# Mutating a minibinder against UPF0235 protein SCH01S_09_00140

The target is UPF0235 protein SCH01S_09_00140 from Sphingomonas.

Target sequence: MTTLWSHTPDGLLLTVCVTPKASRTAITGTTPLPDGRTALTVRLAAPPVDGAPNTELTTFLAKALGVPKSAITLASGQTARVKTLRIEGPAEAVAGRLCGALER

Starting binder, the first baseline: SKYYKQLYKAVVAGDKKAFAKVYKKLSKKQRRRILLALFKAMRKEYQGGLSQKEYIRRLKLIVRVLEELGDNVFYN

The two are predicted to dock like this:
């Protein structure tokens, strides 16, 4: 199964693949992962220092998805390129905003 | 409810204006309840064979209305 998100009782899990030290922060698309998941690809302007990319990632995605920053938590991948985010809220509403963002 | 059926029909038809017209009539509590019911029904249809393209189109229609109204009904 290749899906960009999966449901949880309180929202969804979103897999992201980050590239730090980019010229600008942006969603760039999606990529398949070896384990069958699909990851959102995100470039981050923040340098790869002591959680700066993680803070920028959650701040950027909160704005892009129209959710409060407090609704996004890093579930795994604190120091990894591939990260899992937990996003509170109805998964379908978040997914709809995500799909809209990908079209831009 | 009758609003649920009207909103469901508007989503299937791709009629964002009709959806918004009915949606604006709802209280915040009704919006939360009805949107969750719509999402559950559409997820079940997707699991039952509705194409991914059609499922995503429906989700985007609903979200577009929420965005245009500035409605953050799921967050307090």
């Amino acid at each position: 199964m290749t899906t960009l998100w999966s449901h949880t009782p309180d929202g969804l899990l979103l897999t992201v693949c980050v590239t730090p030290k980019a010229s600008r922060t942006a969603i760039t698309g999606t990529t398949p992962l070896p384990d069958g998941r699909t990851a959102l690809t995100v470039r981050l302007a923040a340098p790869p220092v002591d959680g700066a990319p993680n803070t920028e990632l959650t701040t950027f995605l909160a704005k892009a998805l129209g959710v409060p920053k407090s609704a996004i938590t890093l579930a795994s991948g604190q120091t990894a390129r591939v990260k899992t985010l937990r996003i509170e809220g109805p998964a379908e509403a978040v997914a709809g905003r995500l799909c809209g963002a990908l079209e831009r | 409810s009758k609003y649920y059926k009207q909103l469901y029909k508007a989503v299937v038809a791709g009629d964002k204006k009709a959806f918004a017209k009915v949606y604006k009539k709802l209280s915040k509590k009704q919006r939360r309840r009805i949107l969750l019911a719509l999402f559950k029904a559409m997820r079940k249809e997707y699991q039952g064979g509705l194409s991914q393209k059609e499922y995503i189109r429906r989700l985007k229609l609903i979200v577009r209305v929420l965005e245009e109204l500035g409605d953050n009904v799921f967050y307090n």

All structures and binding effects here are computed predictions, with none measured in the lab.

## L36V

Binder L36, in helix 3, rests against target P90. Is the interaction with the target likely to be reinforced by L36V?

Prediction: No, likely undermined. V36 makes no lasting contact with the target. Valine is a carbon shorter than leucine and probably cannot reach the proline ring. The baseline keeps L36.

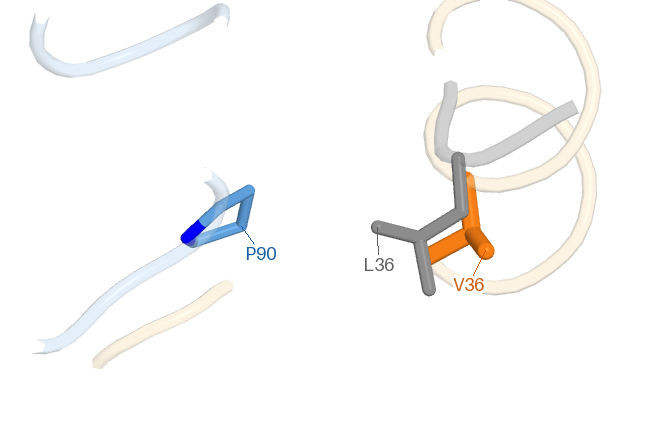
L36V near target P90, with the old side chain in gray, the new one in orange and target residues in blue. In every panel, a dashed line is a polar contact in that particular model; the text goes by what most predictions agree on, which may be fewer bonds.

## Y75R

Binder Y75, in the C-terminal loop, lies against target V67, P68 and G89 and hydrogen-bonds to the backbone of target E88. Tighter or looser predicted binding after Y75R?

Prediction: Looser. R75 only grazes target A62, G66 and V67. Elsewhere, binder R43, Y55 and I56 gain contacts, while binder F39 loses target P90. A flexible, charged chain seems a poor substitute for a ring on this largely nonpolar patch. Y75 stays.

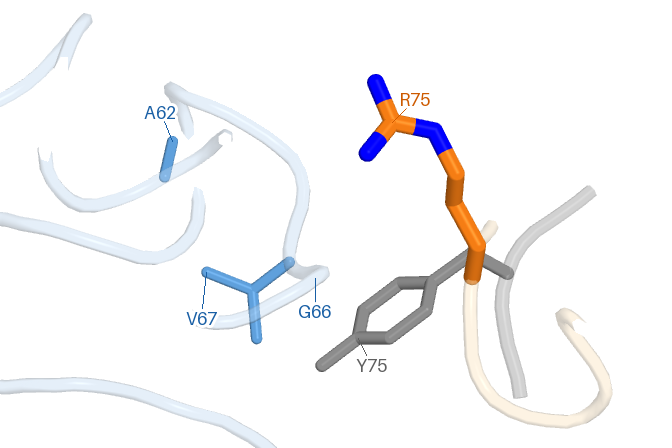
Y75R near target A62, G66 and V67, with the old binder laid onto the new pose.

## Y75K

State how the Y75K substitution, at the same binder site against target V67, P68, E88 and G89, alters the modelled interaction.

Prediction: The interaction is diminished. K75 finds no stable partner, and the other contacts shift as they do with arginine. Lysine apparently replaces neither the ring's packing nor the hydrogen bond, so the baseline stands.

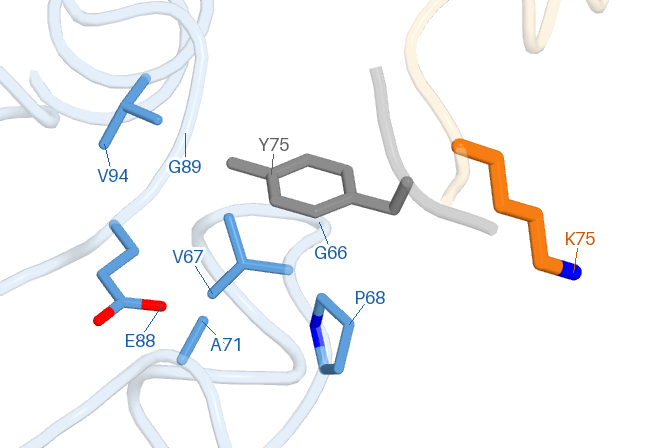
Y75K near target V67, P68, E88 and G89.

## Y75L

Leucine offers an uncharged replacement for binder Y75 beside target V67, P68, E88 and G89. Should I expect Y75L to boost binding?

Prediction: No, expect a decline. L75 settles against target G66 instead. Binder Y55 gains a hydrogen bond to target E92, but binder F39 again loses P90. Hydrophobicity alone seems insufficient here, and tyrosine is retained.

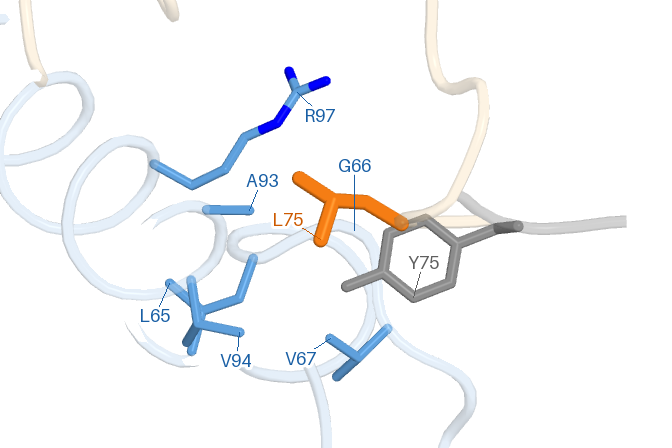
Y75L near target G66 and V67, with the old binder laid onto the new pose.

## R43K and Y75F

Binder R43, in helix 3, touches target H7 and forms a salt bridge with target E92, while binder Y75 hydrogen-bonds to the target's E88 backbone. Is the interaction likely to be reinforced by R43K with Y75F?

Prediction: No, likely severely undermined. The mutant cannot be placed reliably on the target and is dropped. Lysine lacks arginine's broad hydrogen-bonding head, and phenylalanine lacks tyrosine's hydroxyl. Either loss could matter, and the pair does not separate them.

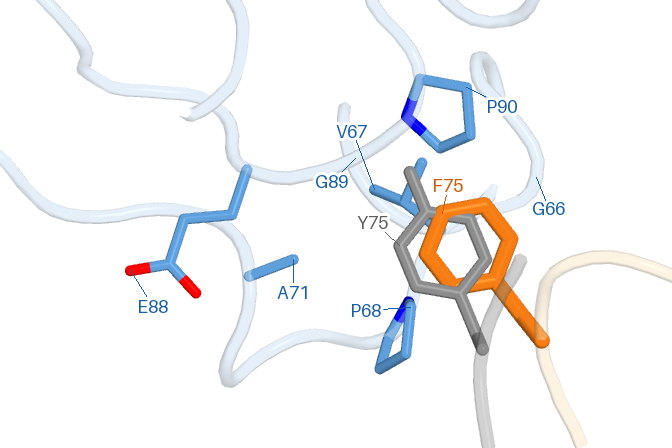
Y75F near target V67, P68, E88 and G89.

## V63F and F74Y

Binder V63, in helix 4, sits against A93, G96 and R97 on a target helix, and binder F74, in the C-terminal loop, meets target P90. Tighter or looser predicted binding after V63F with F74Y?

Prediction: Much looser. No trustworthy binding arrangement emerges, so the baseline is unchanged. A ring at 63 may crowd the target helix, or a hydroxyl at 74 may suit the nonpolar contact poorly.

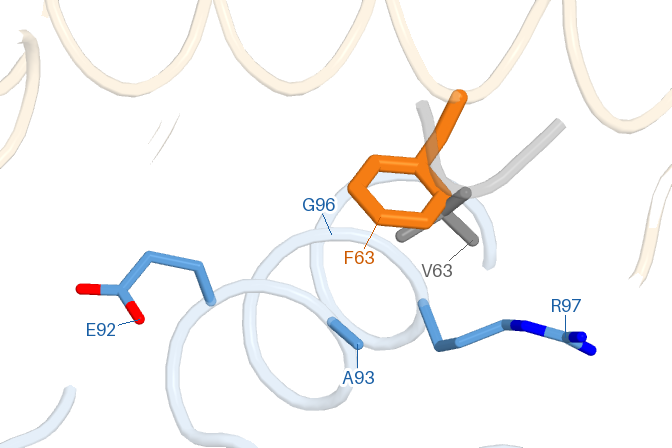
V63F near target A93, G96 and R97.

## K60Y and V63I

Binder K60, in helix 4, lies along target C99 and E103 and forms a salt bridge with E103. Binder V63 meets target A93, G96 and R97. State how K60Y with V63I alters the modelled interaction.

Prediction: The interaction is diminished. I63 keeps valine's partners, while Y60 touches target G100 and E103 but gives up C99 and the salt bridge. The extra bulk may fit poorly at either site. Neither mutation is kept.

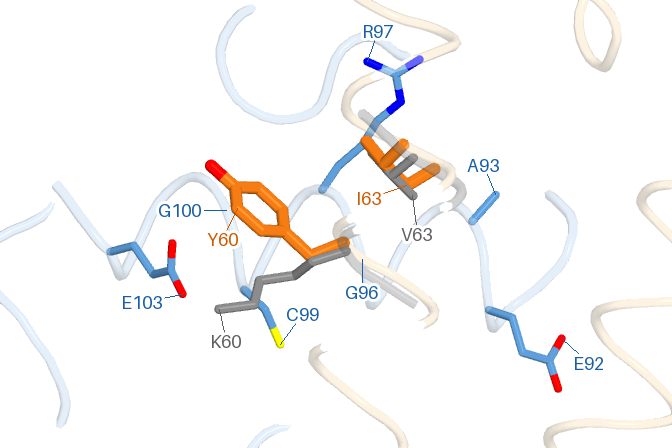
V63I and K60Y near target A93, G96, R97, C99, G100 and E103.

## L59Q

Binder L59, in helix 4, presses against target E92. Should I expect L59Q to boost binding?

Prediction: No, expect a steep decline. The model finds no dependable position for this mutant. Although glutamate is charged, its stem is nonpolar, and leucine probably fits against it in a way glutamine cannot reproduce. L59 stays.

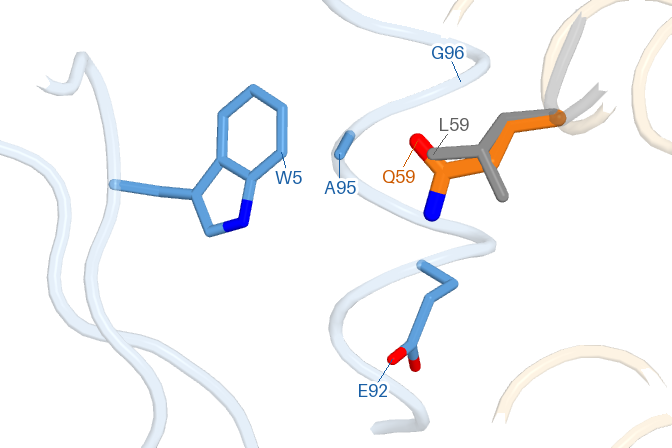
L59Q near target W5, E92, A95 and G96, with the mutant laid onto the earlier design's pose.

## Y8K

Binder Y8, in helix 1, has no persistent contact with the target. Is the interaction likely to be reinforced by Y8K?

Prediction: No, likely left about as is. K8 makes no lasting contact either, which presumably explains why the added charge matters so little. The baseline keeps Y8.

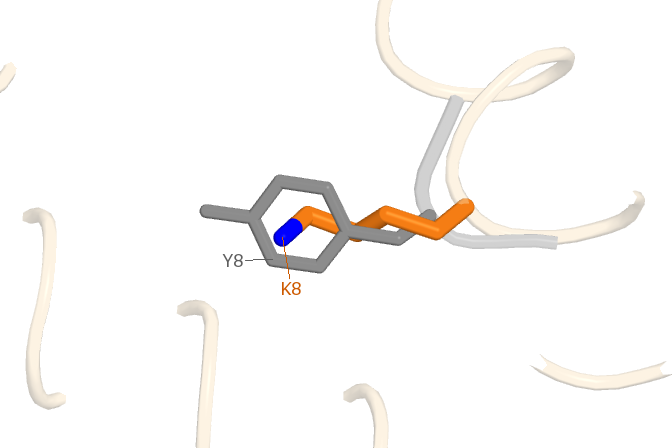
Y8K, with no target residue close enough to be drawn.

## K60A

Binder K60 touches target C99 and pairs with target E103. Tighter or looser predicted binding after K60A?

Prediction: Looser. A60 falls out of steady contact. Binder Y75 gains packing with target E88, while binder R43 loses its packing with target H7. A lone methyl group is probably too short to reach the target helix. The mutation is discarded.

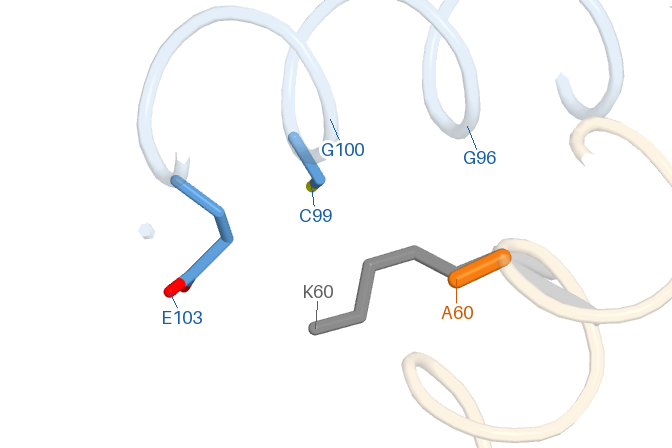
K60A near target G96, C99, G100 and E103.

## Y55E and F74L

Binder Y55, in helix 4, brushes target W5 and E92, and binder F74 rests on target P90. State how Y55E with F74L alters the modelled interaction.

Prediction: The interaction is greatly diminished. The mutant's placement is too uncertain to show contacts. E55 could repel target E92, and L74 removes an aromatic face from the proline, but their separate effects are unknown. The baseline stands.

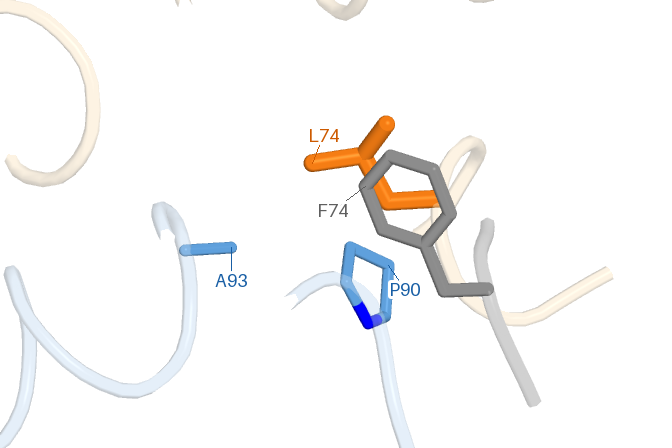
F74L near target P90 and A93.

## K60Y and F74V

Binder K60 meets target C99 and E103, and binder F74 meets target P90. Should I expect K60Y with F74V to boost binding?

Prediction: No, expect a sharp decline. No credible complex emerges, and both mutations are dropped. K60Y does less harm when paired with V63I, which casts suspicion on losing the F74 ring, though F74V is not tested alone.

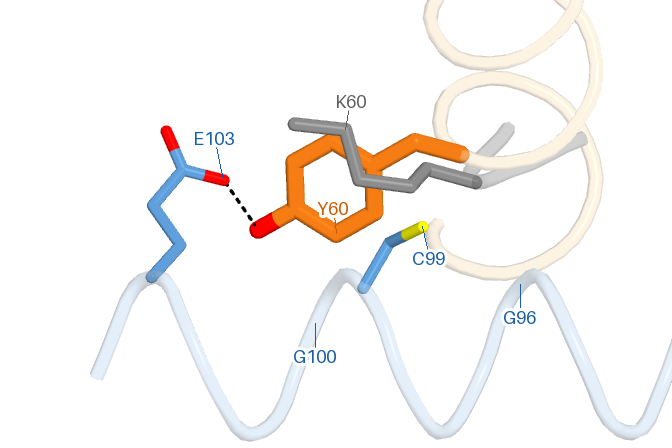
K60Y near target G96, C99, G100 and E103.

## Y55I

Binder Y55 makes only glancing contact with target W5 and E92. Is the interaction likely to be reinforced by Y55I?

Prediction: No, likely undermined. I55 has no consistent target contact. Tyrosine's reach may help at this edge, although such faint contacts explain the result only weakly. Y55 remains.

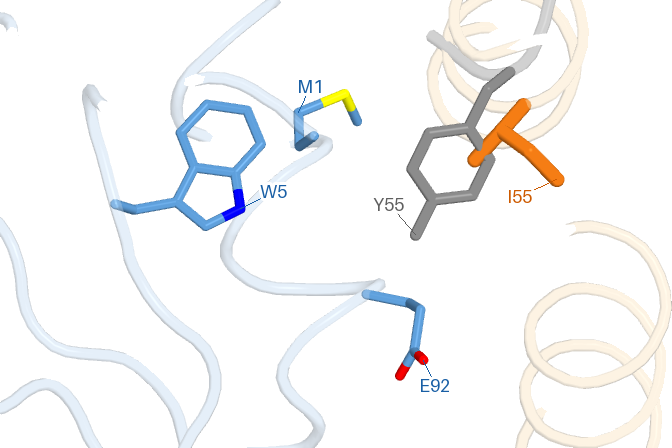
Y55I near target M1, W5 and E92.

## L59F

Phenylalanine keeps binder position 59 nonpolar where leucine meets target E92. Tighter or looser predicted binding after L59F?

Prediction: Much looser. The mutant has no reliable fit on the target. Together with L59Q, this suggests that the site needs both leucine's nonpolar character and its size, with little room for a ring. The baseline keeps L59.

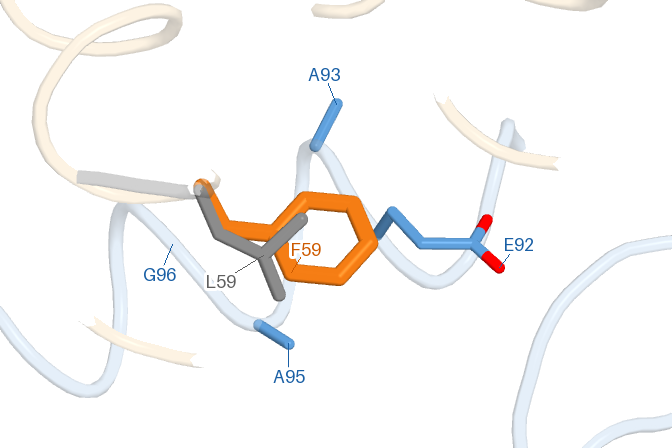
L59F near target E92, A93, A95 and G96, with the mutant laid onto the earlier design's pose.

## L66E

Binder L66, in helix 4, makes no sustained target contact. State how the L66E substitution alters the modelled interaction.

Prediction: The interaction is enhanced. E66 forms a salt bridge with target R97, and binder N72 gains a hydrogen bond to the backbone of target G66. The gain probably comes from giving the arginine an oppositely charged partner without sacrificing an existing contact. This mutant becomes the baseline.

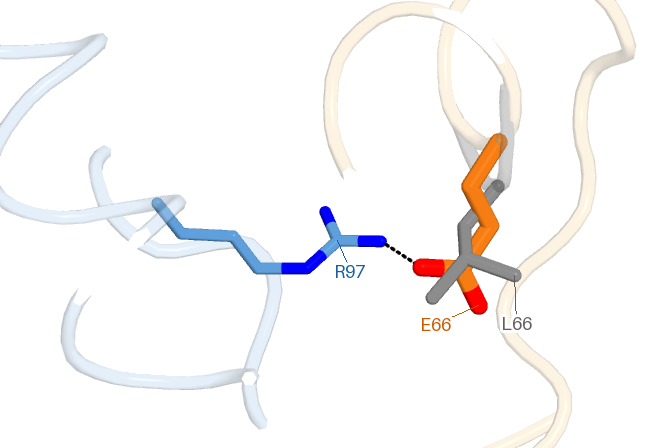
L66E near target R97.

## Q52S and E66W

Binder Q52, in helix 4, skims target M1, and binder E66 pairs with target R97. Should I expect Q52S with E66W to boost binding?

Prediction: No, expect a decline. S52 just reaches target T2, and W66 leans on target A93. The salt bridge and binder N72's hydrogen bond both disappear. Their loss is a plausible cause, though Q52S may contribute. The baseline retains Q52 and E66.

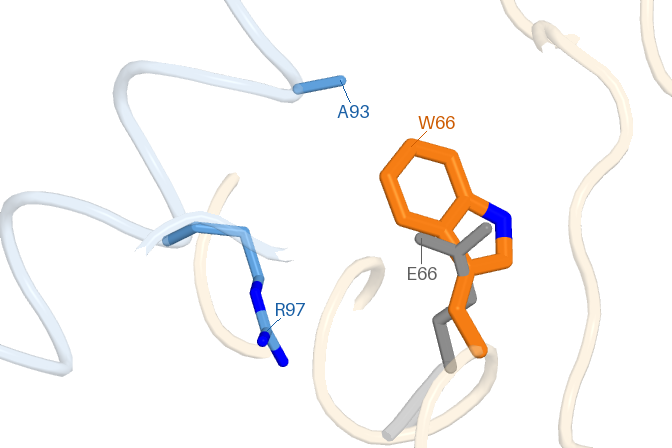
E66W near target A93 and R97.

## V11I and K60I

Binder V11, in helix 1, has no regular target contact, while binder K60 touches target C99 and forms a salt bridge with target E103. Is the interaction likely to be reinforced by V11I with K60I?

Prediction: Yes, likely reinforced. I11 stays out of contact, while I60 covers target C99, G100 and E103. Binder R64 now rests against target G100 and hydrogen-bonds to its backbone. Snug nonpolar packing may outweigh the lost salt bridge, but an indirect effect of V11I cannot be excluded. Both mutations join E66 in the baseline.

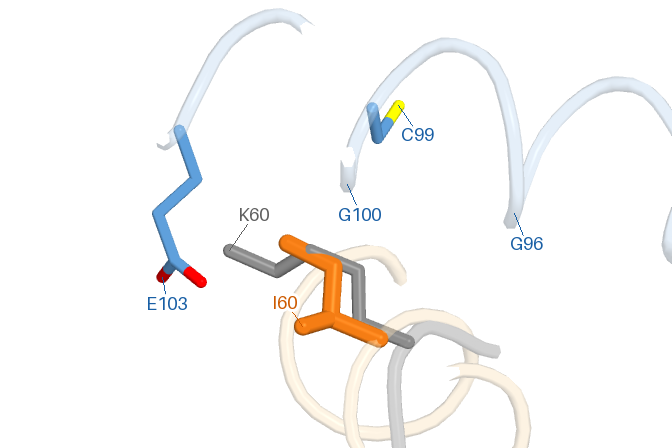
K60I near target G96, C99, G100 and E103.

## E67I

In this baseline, binder E67, in helix 4, forms a salt bridge with target R104. Tighter or looser predicted binding after E67I?

Prediction: Looser. I67 only brushes target R97. Binder Q52 gains a hydrogen bond to the target's T2 backbone, but binder R64 loses its packing with target G100. Isoleucine probably cannot make up for the charge pair in this arginine-rich area. E67 stays.

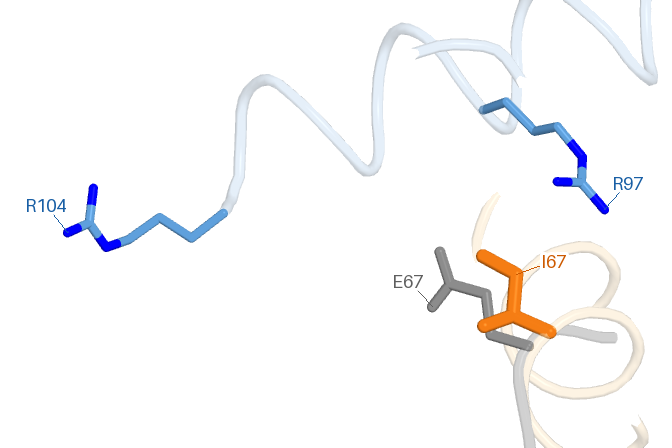
E67I near target R97 and R104.

## The resulting design

The best design carries V11I, K60I and L66E. It is predicted to bind far better than the starting binder, and its interface is modelled with confidence.

Final binder: SKYYKQLYKAIVAGDKKAFAKVYKKLSKKQRRRILLALFKAMRKEYQGGLSQKEYIRRLILIVRVEEELGDNVFYN

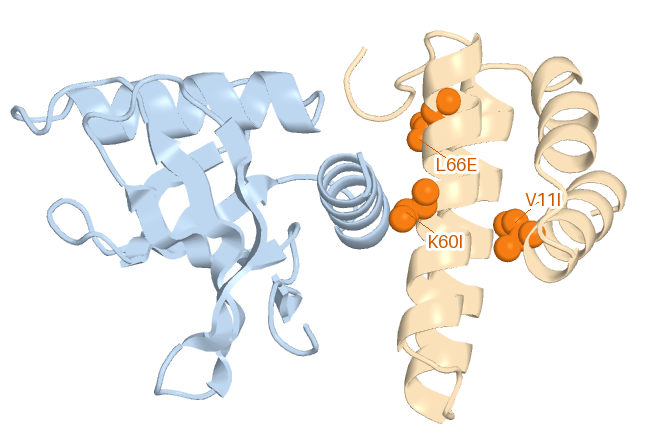
The whole final complex, with the target in pale blue, the binder in pale orange and side chains that differ from the start as orange spheres.

## What this target wants from a binder

The predictions favor closely fitted nonpolar side chains along the target helix: binder L59 against E92, I56 against C99, V63 against G96 and R97, and I60 across C99, G100 and E103. Around target P90 and A93, they favor keeping binder L36, F39 and F74. Binder position 75 is best served by tyrosine, which lies against target V67, P68 and G89 and bonds to the E88 backbone.

Around this packing, the predictions favor complementary charges. Binder glutamates at 66 and 67 pair with target R97 and R104, and binder arginines at 43 and 64 pair with target E92 and E103.

They argue against shortening binder positions 36 or 60, putting glutamine or phenylalanine at 59, replacing the tyrosines at 55 or 75, and trading the glutamates at 66 or 67 for nonpolar residues. The case for keeping R43, V63 and F74, like the case for I60, rests on double mutants and is less certain.